# Designing a minibinder against an Actinomycetota SDR family oxidoreductase

Target, an SDR family oxidoreductase from Actinomycetota: MADGTRTLLVGDGPLADGLHDGLVDRGHVVAQVVPGHAGARSDAGTGSGAGISAGISAAVGLIGEVDLVVHVPQTPSSPTPLLDQSTEQWVEACEAPMAEAFAVARTCRPHLADRARLVWVVSTVAMGGAAGFAGSAAASEGIRALAKGAARQWGPDGLTTAVLAVAPEVAFTPEAGAEVAATTTLADPALGRPGDPYGDLAPLLDLLADPAARFVTGATLVADGGVWMSP

Starting binder: GDLRLRLTIPLPEDSDEEEVYERAEREVRRFFREVARDDGDVDEEELERVYRRAKRRHRRMFRIVKKGNRLRITFNADQIRRLFR

Predicted structure:
Amino acid sequence: MADGTRTLLVGDGPLADGLHDGLVDRGHVVAQVVPGHAGARSDAGTGSGAGISAGISAAVGLIGEVDLVVHVPQTPSSPTPLLDQSTEQWVEACEAPMAEAFAVARTCRPHLADRARLVWVVSTVAMGGAAGFAGSAAASEGIRALAKGAARQWGPDGLTTAVLAVAPEVAFTPEAGAEVAATTTLADPALGRPGDPYGDLAPLLDLLADPAARFVTGATLVADGGVWMSP
Amino acid sequence: GDLRLRLTIPLPEDSDEEEVYERAEREVRRFFREVARDDGDVDEEELERVYRRAKRRHRRMFRIVKKGNRLRITFNADQIRRLFR
């Protein structure tokens, strides 16, 4: 079991599952941690952080030191207009995914191999916005900031980070992704499709794990087939 | 929902059923051992008893699936942790 890139994947759903299968078929040894979801109580220091820590520790026990961390944060299943959003919904849409992204980074840090990379996967809604998904967009921008901070702080230790920004149709549930596409009037992808986790995105993660890609750190890479483009 | 882990293991092309079962059992025992280390040292006899209890209920504790040349094991980490106390 020592051959291949040792990959810790944190997340659930079609995007995470497709990345899991795609990376395995590209020679990665993958352990996927599916986080438990605590209730909406916001008491500091209780619940999900401890559960993720235990899950990551167990996964590391199964695969050893980690070369690549991939976090697919949870996303909302439906839009919520700003004035209809309760505080509890905001915590779930914005604060919880950011807290999870930090917990993944913190918990993984002592288990990372030399020259390991952490990758967070977000939707391009992070940069473009989408009506009804402000909490998710805010979380994703916070995660991009986290990746930059981690790159600066851990780069001297040889570690790198990246954010992979994917199409909403890929990042969200099918229903939520269709809603984002409908309400934002996005251009058609230049490559004719929004992306497939198995066939389009897992190969890119494999490339990002390659030593040749190490000079890209702290950056956000847009992989949506040519929809959201930035100078 | 409960904390879960999914591990996917490549299998040799001509693995027979007994080889697959033995590989799956090794990985499940390794996971139980890792969970036990979080609670302190647990001797091998206690670990074997806990594992046997889990096997009687295995669909709630872990699930083993062979898909092509891949062996996938899903562990319910919260349920397994409860077996150690």

All structures and effects described here come from computation, not experiment.

## Mutant 1

Q: The starting binder is the first reference. Its Arg4, in strand 1, forms a salt bridge with target Asp12 and meets target Val34 through packing and a backbone hydrogen bond. What does p.Arg4Tyr do?

A: It causes a large predicted loss and is dropped. Tyr4 keeps the Val34 contacts but not the salt bridge, and binder Arg70 trades a hydrogen bond for a salt bridge. The bulky ring may fit poorly, though the contacts do not establish this.

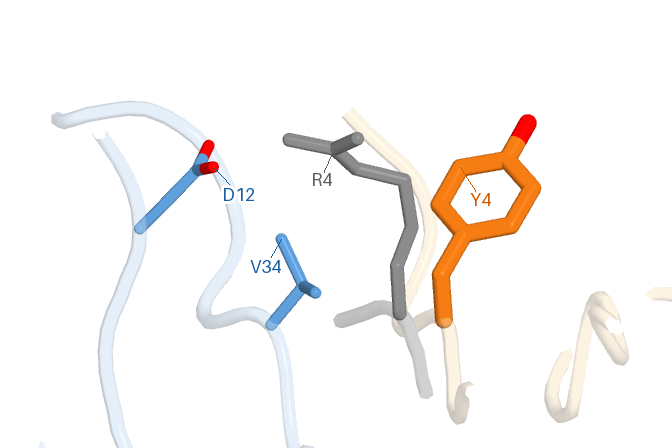
Binder p.Arg4Tyr beside target Asp12 and Val34, with the old side chain gray, the new one orange and target residues blue. These views use one predicted model apiece and draw its polar contacts as dashes; some don't hold up in repeat predictions, and the text doesn't count them.

## Mutant 2

Q: In strand 3, binder Arg70 pairs with target Asp25, lies against Val24 and hydrogen-bonds to its backbone. How does p.Arg70Lys compare?

A: The calculation shows no real preference, so Arg70 stays. Lysine retains the salt bridge and packing, suggesting that the lost hydrogen bond matters little.

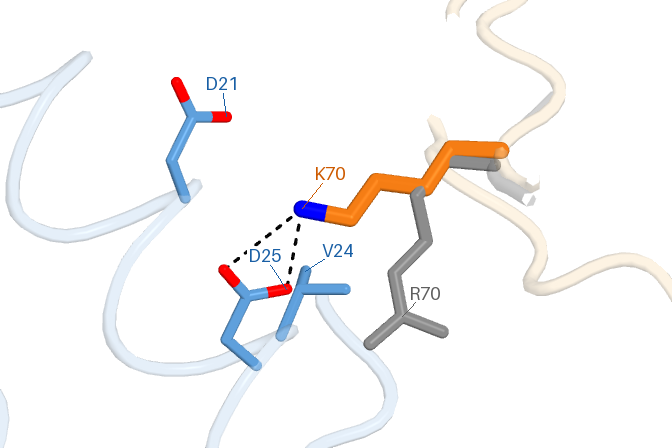
Binder p.Arg70Lys with target Asp21, Val24 and Asp25.

## Mutant 3

Q: Binder Ala77, in helix 3, has no lasting contact with the target. What follows from p.Ala77Phe?

A: The modelled interface improves, and this mutant becomes the reference. Phe77 rests on target Ala54 and Ala58, whose small side chains probably leave room for a ring to bury nonpolar surface. Binder Leu3 and Leu5 also reach target Val33, while Arg4 loses its salt bridge.

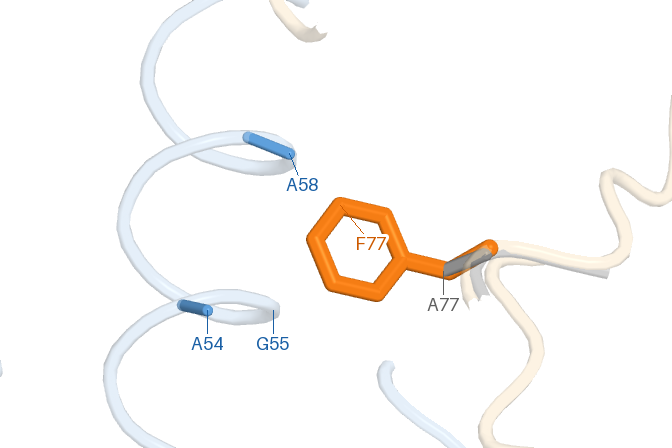
Binder p.Ala77Phe with target Ala54, Gly55 and Ala58.

## Mutant 4

Q: Binder Arg4 now touches target Val34 through packing and the backbone hydrogen bond. What is the effect of p.Arg4Lys?

A: Predicted binding is essentially unchanged, and the reference stands. Lys4 keeps only the hydrogen bond, so the packing appears dispensable.

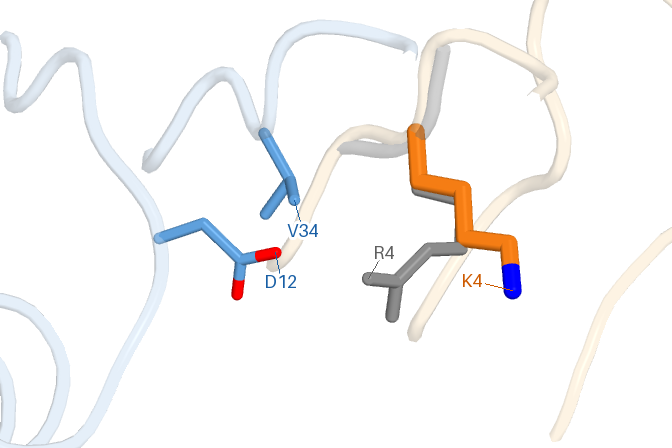
Binder p.Arg4Lys with target Asp12 and Val34.

## Mutant 5

Q: Binder Asp38, in helix 1, makes no consistent target contact. How does p.Asp38Ile fare?

A: This mutant is expected to be a stronger binder and is the new reference. Ile38 settles against target Ala54. A hydrocarbon side chain plausibly suits this nonpolar helix face better than a carboxylate, which is costly to take out of water.

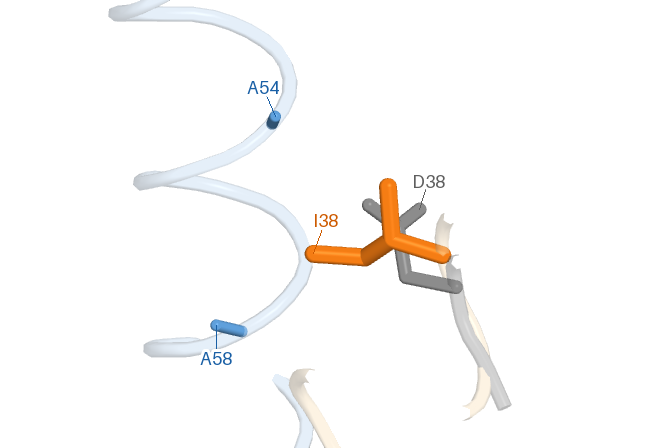
Binder p.Asp38Ile with target Ala54 and Ala58.

## Mutant 6

Q: In this reference, binder Arg4 again pairs with target Asp12 while contacting Val34. What happens with p.Arg4Leu?

A: The modelled interface is about as good as before, and Arg4 stays. Leucine keeps both kinds of Val34 contact without the salt bridge. Losing that bridge is therefore unlikely to explain the tyrosine result.

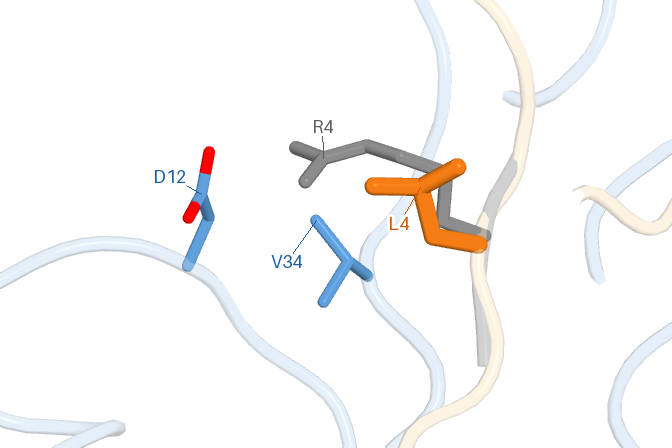
Binder p.Arg4Leu with target Asp12 and Val34.

## Mutant 7

Q: Binder Asp2, in a loop, grazes target Val34 and Gly36. Binder Arg6, in strand 1, pairs with target Asp17, touches His20 and Gln32, and shares a backbone hydrogen bond with Gln32. What do p.Asp2Glu and p.Arg6Met do together?

A: There is no clear predicted gain or loss, and neither is kept. Glu2 remains marginal, while Met6 holds only the Gln32 contacts. The Asp17 salt bridge seems nonessential, although the two substitutions could offset each other.

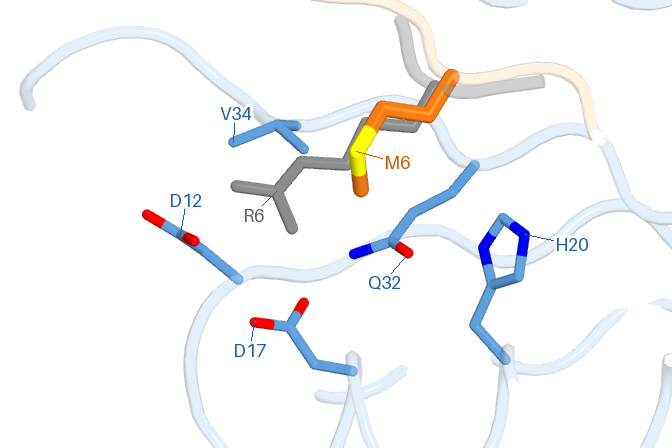
Binder p.Arg6Met with target Asp17, His20 and Gln32.

## Mutant 8

Q: Binder Leu3, in the opening loop, sits against target Val33 and Pro35. What comes of p.Leu3Gln?

A: The prediction hardly moves, so the reference is retained. Gln3 touches target Val33 and Ile52 and hydrogen-bonds to the Gly51 backbone, perhaps compensating for the lost Pro35 contact.

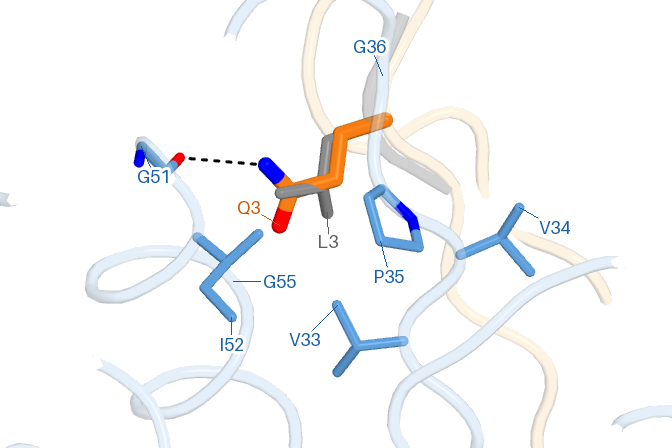
Binder p.Leu3Gln with target Val33, Pro35, Gly51 and Ile52.

## Mutant 9

Q: Binder Leu3 contacts target Val33 and Pro35, and binder Phe77 covers target Ala54, Gly55 and Ala58. How does p.Leu3Phe combined with p.Phe77Arg perform?

A: It is predicted to bind far more weakly and is discarded. Phe3 takes over the patch that Phe77 occupied, while Arg77 only brushes Ala54. A charge probably suits this surface poorly, but neither substitution is tested alone.

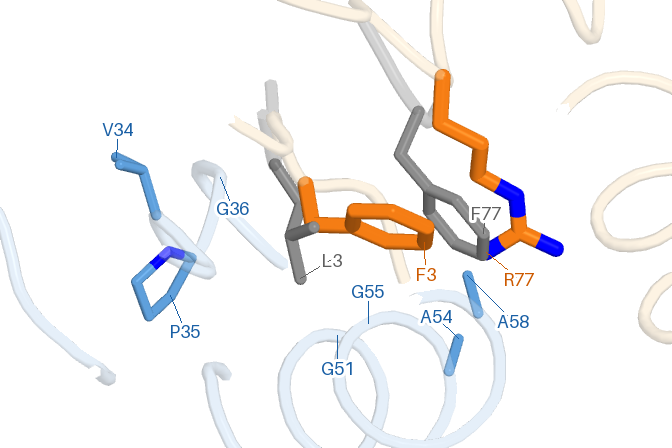
Binder p.Leu3Phe and p.Phe77Arg with target Pro35, Ala54, Gly55 and Ala58.

## Mutant 10

Q: Binder Leu5, in strand 1, nestles against target Ala58 and Ala59. What does p.Leu5Val change?

A: The calculation favors it, making it the reference. Val5 touches only Ala59, but binder Leu7 and Phe75 now reach target Leu62, and binder Glu34 reaches Ala58. Valine is well suited to strands, and its smaller size may let the surrounding residues sit closer.

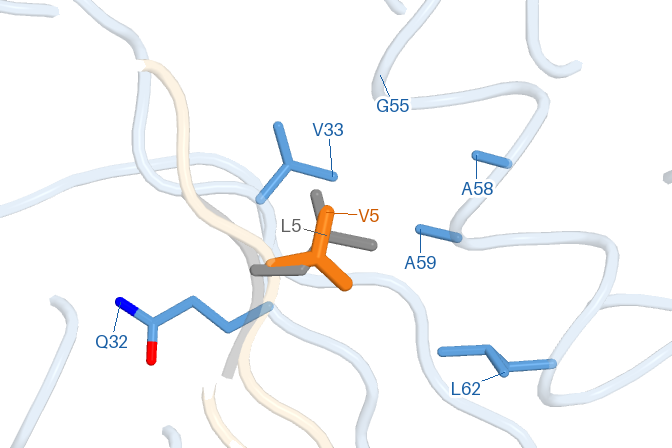
Binder p.Leu5Val with target Ala58, Ala59 and Leu62.

## Mutant 11

Q: Binder Arg4 now has its packing and backbone bond with target Val34, but no salt bridge. What does p.Arg4Leu do in this setting?

A: Expected binding stays level, and the reference is unchanged. Leu4 preserves both contacts, consistent with the backbone mattering more than the charge here.

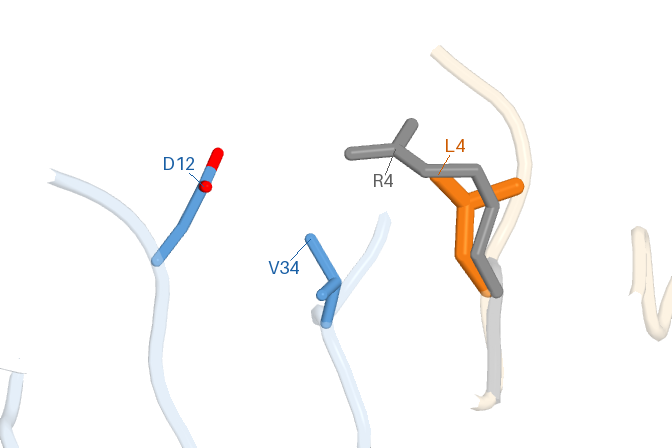
Binder p.Arg4Leu near target Asp12 and Val34.

## Mutant 12

Q: Binder Arg4 is backbone-bonded to target Val34, and binder Phe77 lies across target Ala54, Gly55 and Ala58. What results from p.Arg4Pro with p.Phe77Asn?

A: The modelled interface deteriorates sharply, so both are dropped. Pro4 and Asn77 scarcely reach the target, and binder Arg6 loses target Asp17 and His20. Proline has no backbone NH for strand pairing, and asparagine offers little nonpolar surface; either or both could be responsible.

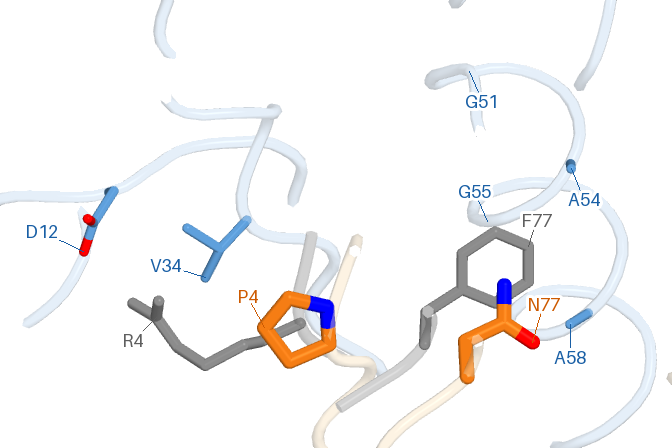
Binder p.Arg4Pro and p.Phe77Asn with target Val34, Ala54, Gly55 and Ala58.

## Mutant 13

Q: In helix 1, binder Arg30 leans on target Leu62 and hydrogen-bonds to the backbone of Gly61 and Leu62. Binder Glu34 touches target Ala58 and Gly61. What is the result of p.Arg30Leu with p.Glu34Asn?

A: The pair gives a predicted gain and enters the reference. Leu30 keeps the Leu62 packing without the hydrogen bonds, while Asn34 keeps glutamate's contacts and adds a hydrogen bond to the Ala58 backbone. Binder Pro10 also meets target Val24, Gly27 and His28. Neutral side chains may suit this uncharged surface, but the credit cannot be divided.

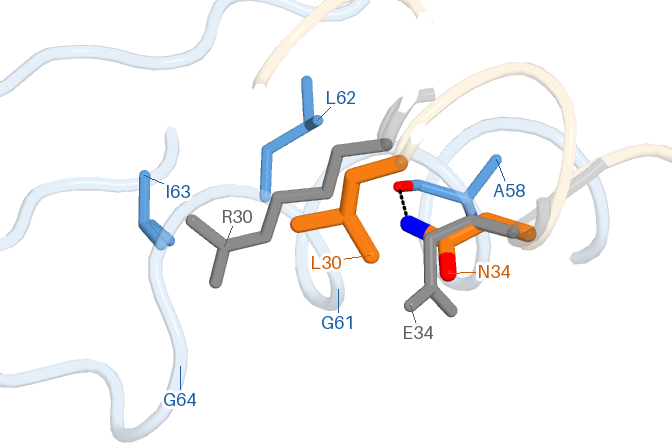
Binder p.Arg30Leu and p.Glu34Asn with target Ala58, Gly61 and Leu62.

## Mutant 14

Q: Binder Arg70 now lies against target Asp21 and Val24 and forms salt bridges with Asp21 and Asp25. How does p.Arg70Lys compare here?

A: The two are predicted to bind about equally, and Arg70 remains. Lys70 loses Asp21 but keeps Val24 and Asp25, which appears to be enough.

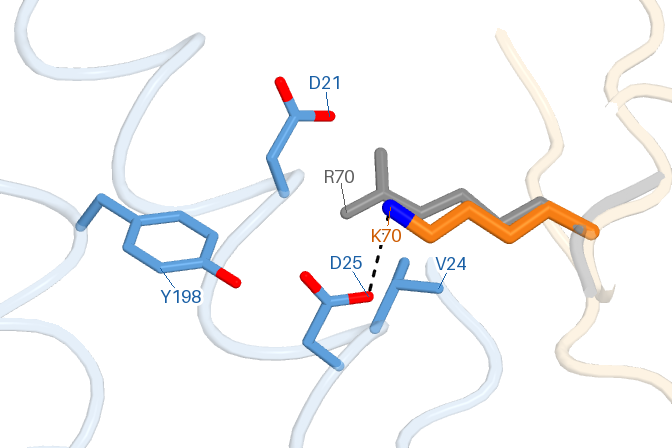
Binder p.Arg70Lys near target Asp21, Val24 and Asp25.

## Mutant 15

Q: Binder Asp78, in helix 3, has no persistent target contact. What does p.Asp78Leu bring?

A: It is disfavored by the calculation and is not kept. Leu78 gains a contact with target Ala50, which does not explain the loss. Ala50 lies in a glycine-rich stretch that may be too flexible to reward packing.

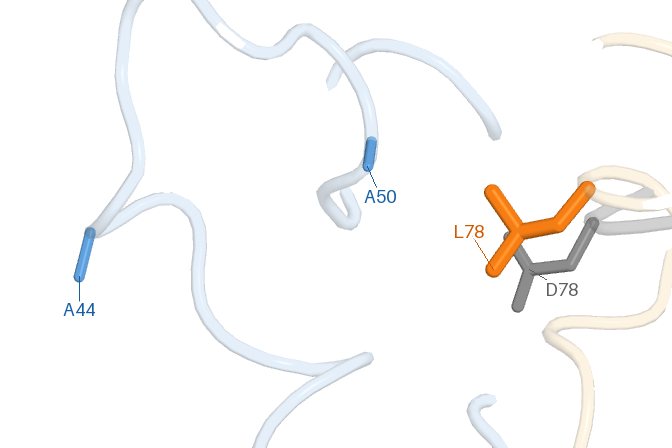
Binder p.Asp78Leu with target Ala44 and Ala50.

## The final design

Mutant 13 is the best overall, carrying p.Leu5Val, p.Arg30Leu, p.Glu34Asn, p.Asp38Ile and p.Ala77Phe. It is predicted to bind much more tightly than the starting binder, with a confidently modelled interface.

Final binder: GDLRVRLTIPLPEDSDEEEVYERAEREVRLFFRNVARIDGDVDEEELERVYRRAKRRHRRMFRIVKKGNRLRITFNFDQIRRLFR

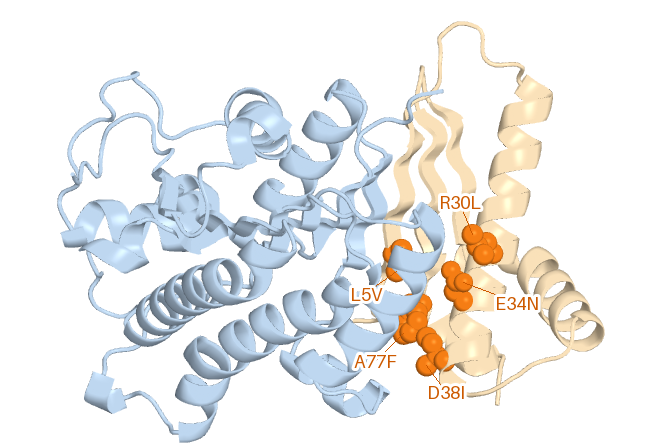
The final complex, with the target pale blue, the binder pale orange and side chains that differ from the start as orange spheres.

## What this target wants

The predictions favor a binder strand whose residues 4, 6 and 8 pair through the backbone with target Val34, Gln32 and Val30. Binder position 4 accepts arginine, lysine or leucine, and position 3 accepts leucine or glutamine.

All the retained substitutions face the target helix running from Ala54 to Leu62. Here the calculation favors an aromatic ring at binder position 77, an aliphatic side chain at 38, compact valine at 5, and the uncharged Leu30 and Asn34 together. Binder Leu7, Phe31 and Phe75 complete the packing around target Leu62.

Binder Arg6, Arg70 and Arg72 meet target Asp17, Asp21 and Asp25. Lysine serves about equally at 70, and no salt bridge that is removed proves essential in the models.

The predictions argue against tyrosine at binder position 4 and leucine at 78. They also caution against a polar or charged residue at 77, proline at 4 and phenylalanine at 3, although these appear only in double mutants.